# Changing a nanobody against FabZ

The starting design is a nanobody modelled against the strand-rich face of FabZ, the 3-hydroxyacyl-[acyl-carrier-protein] dehydratase of Rhizobium rhizogenes. CDR3 lies across the strands, with CDR1 and CDR2 alongside. All structures and binding outcomes here are predicted, not measured.

Target: MTEDAKTSLSSADIIEIMKLLPHRYPFLMVDRIIEIDSDNSAIGIKNVTANEPQFTGHFPGSPIMPGVLLIEGMAQTAGAICARKDGIGGNLVYFMTIDNARFRKPVVPGDRVEFHVVKQKQRGTIWKFHCDAKVDGSVVAEADIGAMIVRKDPDQA

Starting design: QVQLVESGGGLVQAGDSLRLACAASGIDFSRSSMGWFRQAPGKEREYIARILAHNDKTYYADSVKGRYTISRDNAKNTAYLQMNSLKPEDTANYYCAAAEGIVPTRRESYYDYWGQGTQVTVSS

Co-folded model of the target and the binder:
């Protein structure tokens, strides 16, 4: 069954994601990544739950997922697949640009958000992805994200 | 209501070319990704090609790469599949599919809207 193994779609569970990304509670915004095509594209999954700390302040009595955390989830998804391709986890990812951002529908606890990310271009450690956040097939947010990967200082492991 | 209508199918001989069209209505076409799939009798539906929203990046199944070209005309809300060097193995019912936003995968489950299909028959 080598042919089936060669065509199986790649995925990353939370344990692998935690090796790829330095983000932790409460700022890790991706539970699983599926449909991974090298560092070219993927779908990140975020299950939004009522017990997340941002909802104590955003907004008291009216829990709404902050739009900027959807952007963060998109970036974490893109960053994880880039780190996986390079074989080097834990690198810092610095935003350079967030362009053409649109927030179309609110996201609330109970929503399963999909971060659809597709690489547009890359020059060295600088990459750009187009990203959609979807809930139940509807685009709830979108943005073009440009970022730079910075290797950690080897002496600070 | 979203509607996708395929046209351009028919009977052709091996080696011929054929162009399928998929007219879309009820969606924001320029912000949608379009895909083509096919199903031969007795087989599961097979991914053929897709063209993404926003940047028009195209992807193809290995079985048709180099022979088929997907394209779109946003002014006409229409996607196209140009099929060259057709073989009897290409005989199938061809379906157009659409999804809001980008679709980074070939899996048909990520397309929410489907046409009725158009039959392509390639005789030897």
């Amino acid at each position: 069954m080598t042919e089936d193994a060669k065509t199986s779609l790649s995925s990353a569970d939370i344990i692998e994601i935690m090796k790829l990304l330095p983000h932790r509670y409460p700022f890790l915004m991706v539970d699983r990544i599926i449909e991974i095509d090298s560092d070219n594209s993927a779908i990140g999954i975020k299950n939004v739950t009522a017990n997340e700390p941002q909802f104590t302040g955003h907004f008291p009595g009216s829990p709404i997922m902050p739009g900027v955390l959807l952007i963060e989830g998109m970036a974490q998804t893109a960053g994880a697949i880039c780190a996986r391709k390079d074989g080097i986890g834990g690198n810092l990812v610095y935003f350079m640009t967030i362009d053409n951002a649109r927030f179309r529908k609110p996201v609330v606890p109970g929503d399963r958000v999909e971060f659809h990310v597709v690489k547009q271009k890359q020059r060295g450690t600088i990459w750009k992805f187009h990203c959609d956040a979807k809930v139940d097939g509807s685009v709830v947010a979108e943005a073009d994200i440009g970022a730079m990967i910075v290797r950690k200082d080897p002496d600070q492991a | 209501q979203v509607q996708l209508v395929e046209s351009g199918g028919g009977l052709v001989q091996a080696g011929d070319s054929l162009r399928l069209a998929c007219a879309a209505s009820g969606i924001d076409f320029s912000r949608s990704s379009m895909g083509w799939f096919r199903q031969a009798p007795g087989k599961e539906r097979e991914y053929i090609a897709r063209i993404l929203a926003h940047n028009d990046k195209t992807y193809y199944a290995d079985s048709v790469k180099g022979r088929y070209t997907i394209s779109r005309d946003n002014a006409k809300n229409t996607a196209y599949l140009q099929m060259n060097s057709l073989k009897p193995e290409d005989t199938a019912n061809y379906y157009c599919a659409a999804a809001e936003g980008i679709v980074p995968t070939r899996r048909e489950s990520y397309y929410d809207y489907w046409g009725q299909g158009t039959q392509v028959t390639v005789s030897s």

Numbering is sequential along each chain, not by an antibody scheme. Every change is made to the nanobody's current lead, initially the starting design.

## Trial 1: R31W

Q: R31 in CDR1 forms a salt bridge with target E142 and rests against the like-charged target R104. With R31W, is predicted binding stronger or weaker?

A: Much weaker. No reliable binding position emerges. Tryptophan removes the charge clash but also the salt bridge, which probably matters more.

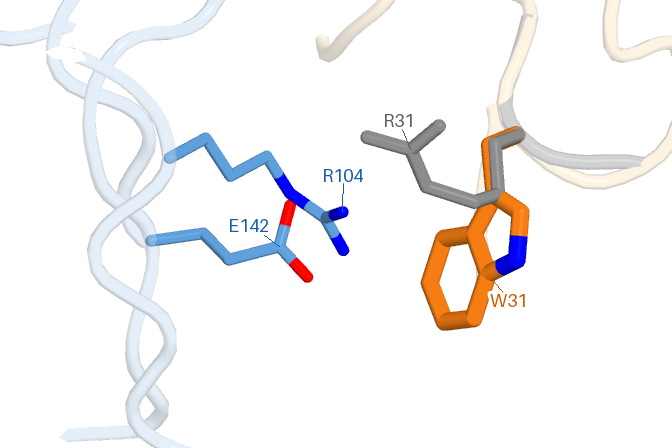
R31W overlaid on the earlier pose near target R104 and E142, with the old side chain gray, the new orange and target residues blue. These views use one predicted model apiece and draw its polar contacts as dashes; the description keeps to bonds found in a majority of the models.

## Trial 2: Y110L

Q: Y110 in CDR3 lies against target E35, I43 and H116. Does Y110L reduce predicted binding?

A: No, it increases it, and Y110L is kept. Leucine touches only target I43, a natural hydrophobic partner. Binder P104 gains target V118 and binder T105 gains target L9, though R31 loses its salt bridge. The loop may settle better in this setting.

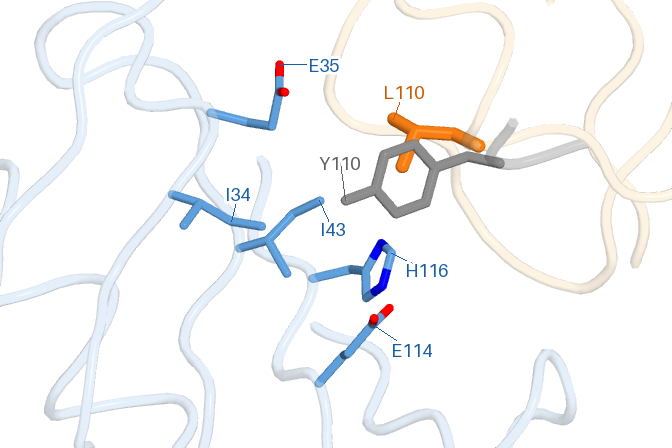
Y110L near target E35, I43 and H116.

## Trial 3: T105S

Q: T105 in CDR3 hydrogen-bonds to target E35 and contacts target L9. Is the T105S variant predicted to bind more tightly than the current lead?

A: No, far more weakly, with no dependable pose. Serine keeps a hydroxyl but lacks the methyl group, whose packing this version of the loop may need.

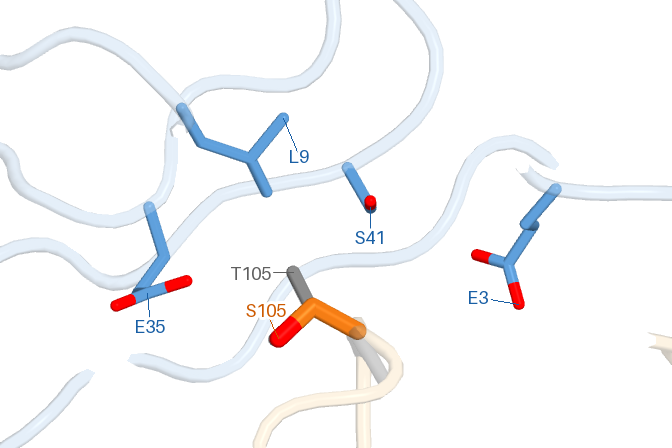
T105S overlaid on the earlier pose near target L9 and E35.

## Trial 4: T105N

Q: Binder T105 still meets target L9 and E35. Would T105N be expected to raise or lower binding?

A: Lower it sharply, most likely. The placement becomes uncertain. An amide reaches farther than a hydroxyl and may meet target E35 poorly.

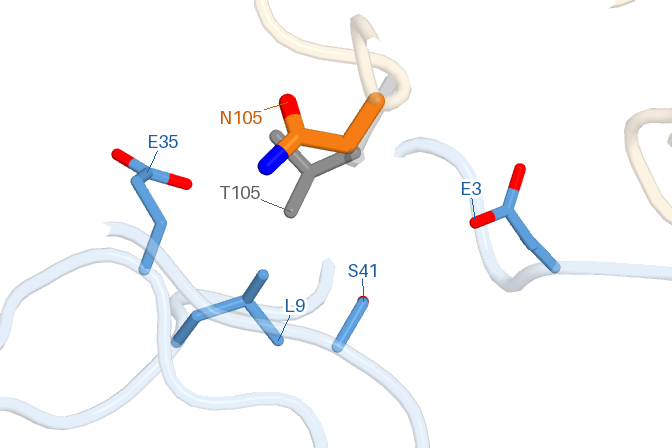
T105N overlaid on the earlier pose near target L9 and E35.

## Trial 5: I102V, T105S, D112S

Q: In CDR3, I102 packs against target H116, V118, H130 and D132, T105 meets target L9 and E35, and D112 grazes target G137. Do I102V, T105S and D112S give a stronger or weaker predicted binder?

A: Stronger, and all three are kept. V102 loses packing against target D132 but retains backbone hydrogen bonds to D132 and K134. S105 holds target E35 without L9, and S112 still grazes G137. Binder R31 regains its salt bridge, P104 gains target A42, and E100 leaves target S138. Since T105S alone fares badly, its effect evidently depends on the accompanying changes.

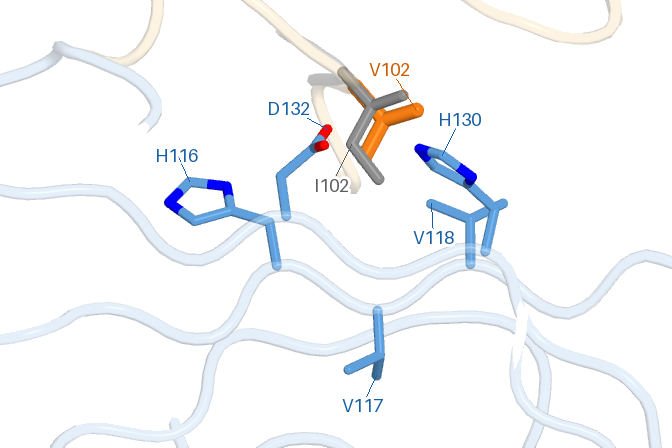
I102V near target H116, V118, H130 and D132.

## Trial 6: H54N, L110Y

Q: H54 in CDR2 hydrogen-bonds to target Q120 and rests on H130, while binder L110 touches target I43. Do H54N and L110Y reduce predicted binding?

A: No, it holds, and the lead stays. N54 keeps only target H130, while Y110 adds target H116. Binder V102 regains packing against target D132, but P104 loses its backbone bond to target S41. Gains and losses may cancel.

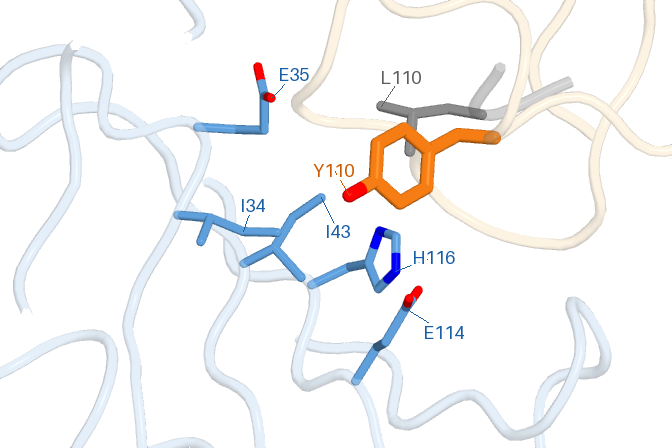
L110Y near target I43 and H116.

## Trial 7: R31M

Q: Binder R31 pairs with target E142 beside R104. Is the R31M variant predicted to bind more tightly?

A: No, much more weakly, without a trustworthy pose. Methionine is long and flexible but uncharged, again suggesting that the charge matters.

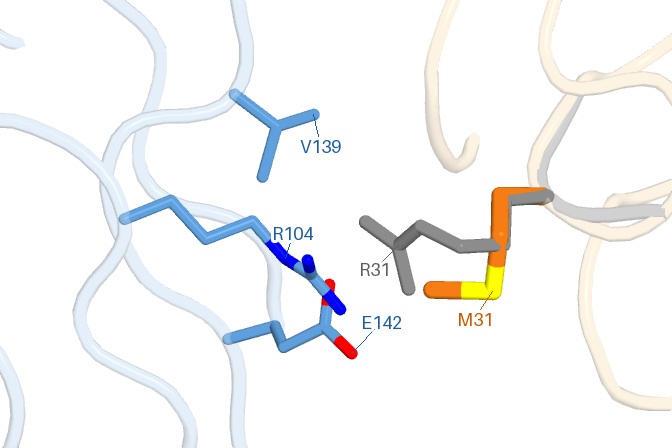
R31M overlaid on the earlier pose near target R104 and E142.

## Trial 8: E100L, S105N

Q: E100 in CDR3 hydrogen-bonds through its backbone to target K134 and also to the backbone of target V139. Binder S105 bonds to target E35. Would E100L with S105N be expected to raise or lower binding?

A: Lower it greatly, most likely. No clear placement results. Leucine's side chain cannot hydrogen-bond, and asparagine at 105 has already fared badly, so either could be responsible.

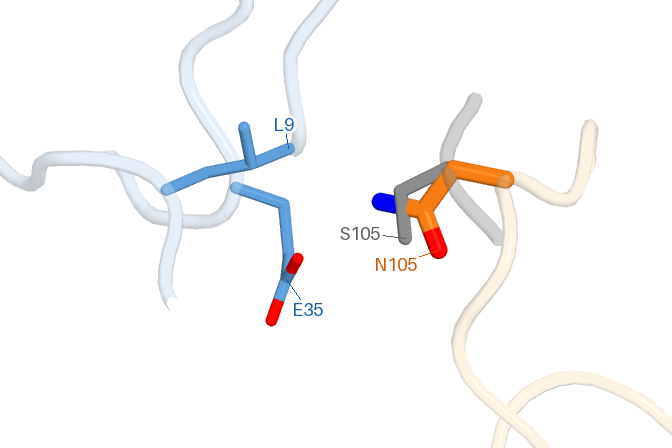
S105N overlaid on the earlier pose near target L9 and E35.

## Trial 9: G101R

Q: G101 in CDR3 brushes target D132, K134 and V139. With G101R, is predicted binding stronger or weaker?

A: Far weaker, with the pose left in doubt. The backbone bonds on either side probably leave little room for a side chain.

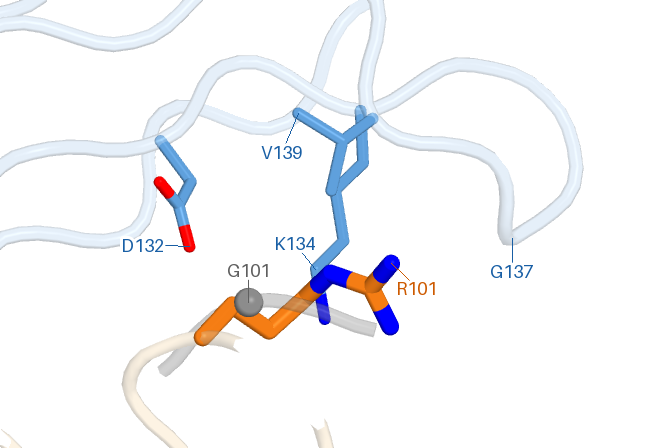
G101R near target D132, K134 and V139.

## Trial 10: H54I

Q: Binder H54 meets target Q120 and H130. Does H54I reduce predicted binding?

A: No, it holds, and the lead is unchanged. Isoleucine rests on target H130 without the bond to Q120, which therefore seems dispensable.

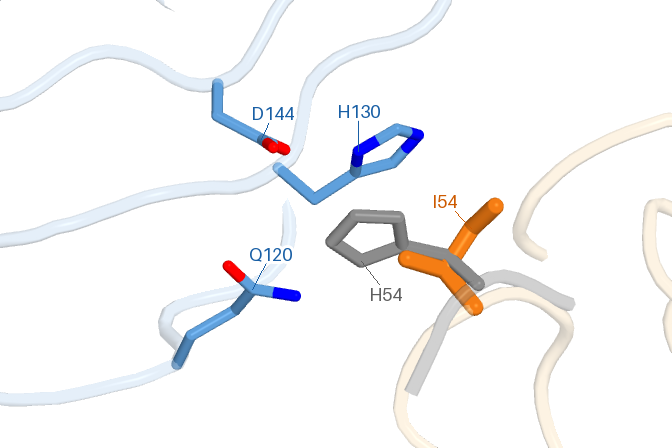
H54I near target Q120 and H130.

## Trial 11: R107K

Q: R107 in CDR3 packs against target E35 and forms a salt bridge with it. Is the R107K variant predicted to bind more tightly?

A: Yes, and R107K is kept. Lysine preserves the positive charge and both interactions, so the contacts do not explain the gain.

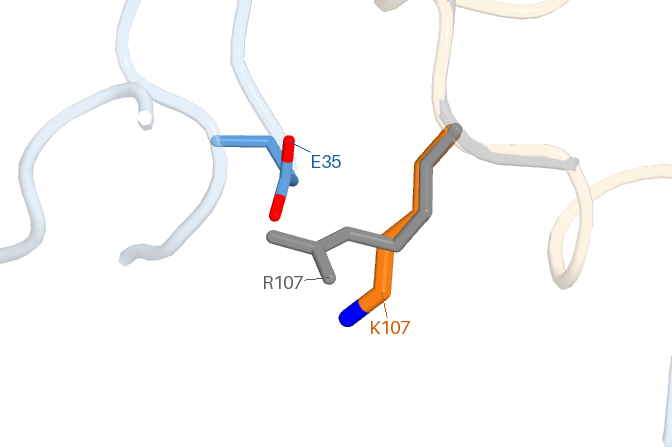
R107K beside target E35.

## Trial 12: N55Y, G101E

Q: N55 in CDR2 hydrogen-bonds to target Q120, and binder G101 skims target D132, K134 and V139. Would N55Y with G101E be expected to raise or lower binding?

A: Lower it steeply, most likely. No convincing pose remains. Glutamate may crowd the site and repel target D132, though the bulky tyrosine could contribute.

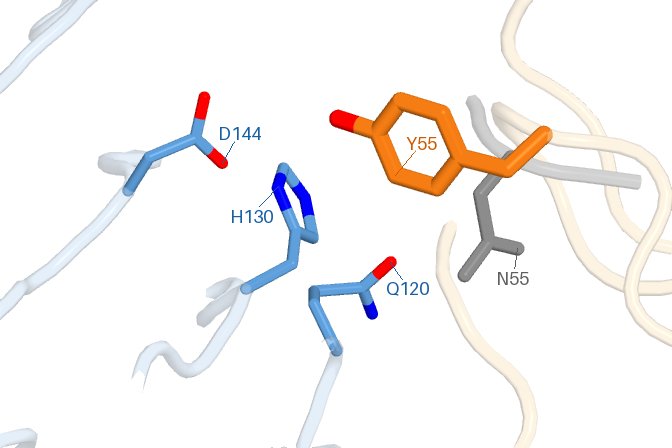
N55Y overlaid on the earlier pose near target Q120 and H130.

## Trial 13: Y59D, S105P

Q: Y59 in CDR2 lies against target E3, and binder S105 bonds to target E35. Do Y59D and S105P give a stronger or weaker predicted binder?

A: Much weaker. The binder shifts, and neither new residue keeps a stable contact. Binder P104 loses target A42, H116 and its backbone bond to S41. Proline lacks the hydroxyl and constrains the loop, while aspartate may repel target E3.

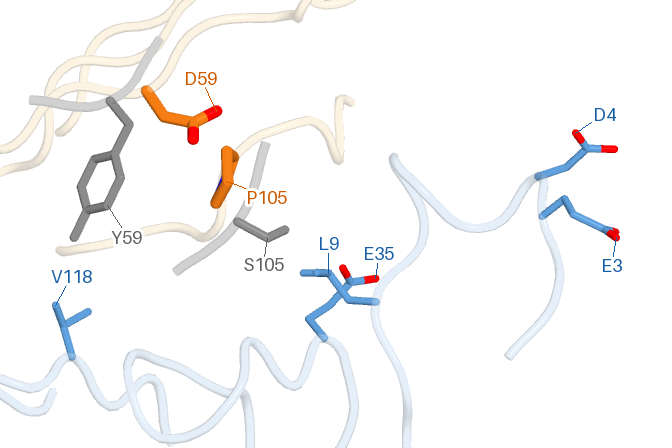
S105P and Y59D near target E3, L9 and E35.

## Trial 14: E100D

Q: Binder E100 bonds to target K134 and V139. Does E100D reduce predicted binding?

A: No, it holds, and the lead stays. Aspartate keeps both bonds and packs against target S138 and V139, while binder R31 settles against target R104. The shorter acid apparently does the same job.

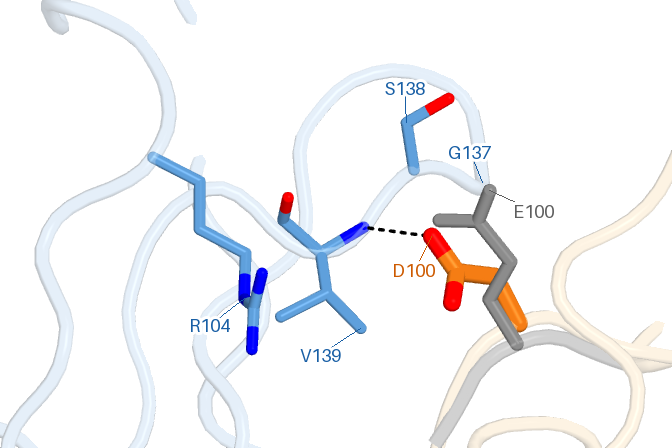
E100D near target S138 and V139.

## Trial 15: S30K, N55S

Q: S30 in CDR1 has no lasting target contact, and binder N55 bonds to target Q120. Is the variant with S30K and N55S predicted to bind more tightly?

A: Yes, and both are kept. K30 makes no lasting contact either, S55 only grazes target Q120, and binder R31 gains packing against target R104. These contacts neither clearly explain the gain nor single out one change.

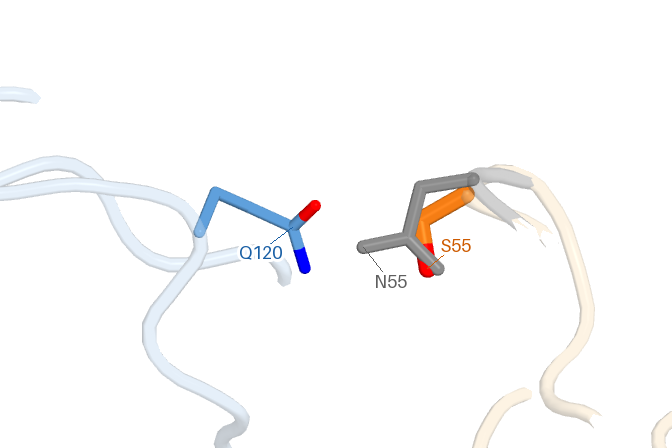
N55S beside target Q120.

## Trial 16: Y59F, G101S, S105R

Q: Binder Y59 now grazes target V118, G101 brushes target D132, K134 and V139, and S105 bonds to target E35. Would Y59F, G101S and S105R be expected to raise or lower binding?

A: Lower it severely, most likely, leaving no reliable placement. Added bulk at 101 or 105 is a plausible cause, but neither is isolated.

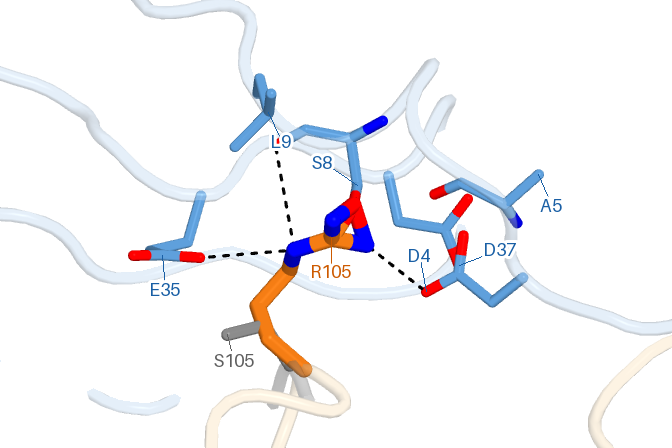
S105R near target L9, E35 and D37.

## Trial 17: R31E, H54S, V102W

Q: Binder R31 pairs with target E142, H54 rests on target H130, and V102 fits against target H116, V118 and H130. With R31E, H54S and V102W, is predicted binding stronger or weaker?

A: Far weaker, with no settled pose. Glutamate may repel target E142, and tryptophan may overfill valine's site. The share of each change is unknown.

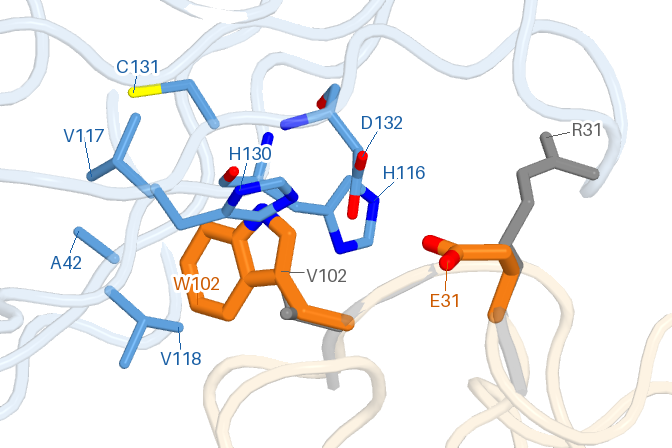
V102W and R31E overlaid on the earlier pose, with target H116, V118 and H130.

## Trial 18: E100Y, S112T

Q: Binder E100 bonds to target K134 and V139, and S112 grazes target G137. Do E100Y and S112T reduce predicted binding?

A: Yes, greatly. Y100 keeps its backbone bond to target K134 but loses the bond to V139, and T112 has no stable contact. Losing the acid is a plausible cause, though unproven.

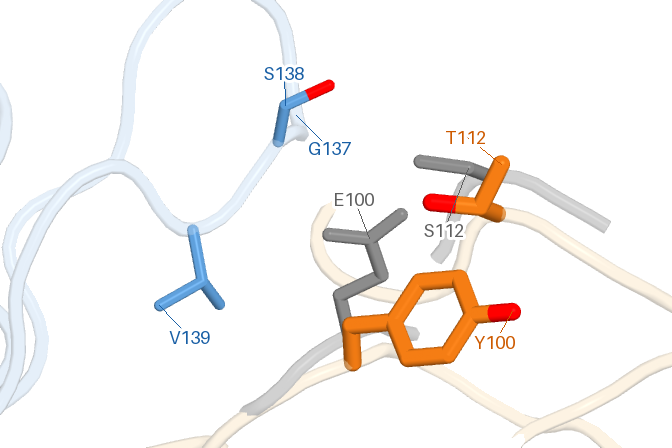
E100Y and S112T near target G137, S138 and V139.

## What this target wants

The best design carries S30K, N55S, I102V, T105S, R107K, Y110L and D112S. It has a confidently modelled interface and far better predicted binding than the start.

Best design: QVQLVESGGGLVQAGDSLRLACAASGIDFKRSSMGWFRQAPGKEREYIARILAHSDKTYYADSVKGRYTISRDNAKNTAYLQMNSLKPEDTANYYCAAAEGVVPSRKESLYSYWGQGTQVTVSS

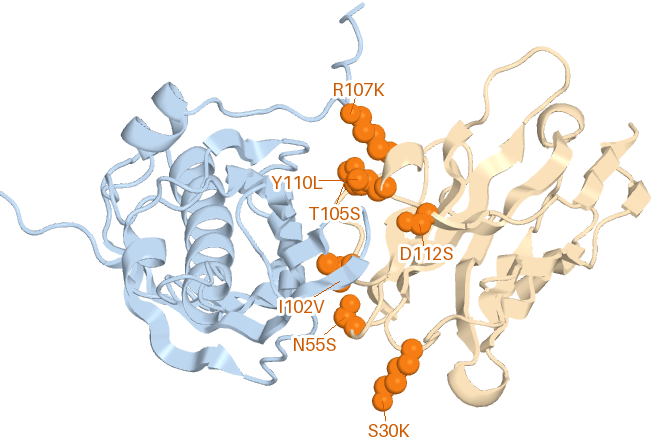
The final complex, with the target pale blue, the binder pale orange and changed side chains as orange spheres.

The predictions favor a CDR3 held to the strands by backbone bonds, from binder 100 and 102 to target K134 and D132, and from binder P104 to target S41. They favor an acid at 100, glycine at 101 and a compact hydrophobic residue at 102 against target H116, V118 and H130. Binder P104 and L110 cover target I43, and binder L52 covers target V118.

Target E35 is best met by lysine at 107 and a small hydroxyl residue at 105, where the choice of serine or threonine depends on context. Target E142 calls for arginine at 31. Position 54 is more forgiving, provided, apparently, that it still reaches target H130.

The predictions argue against removing the positive charge at 31, adding a side chain at 101 or enlarging 105. On evidence from combined changes only, they also disfavor bulk at 102, proline at 105 and losing the acid at 100.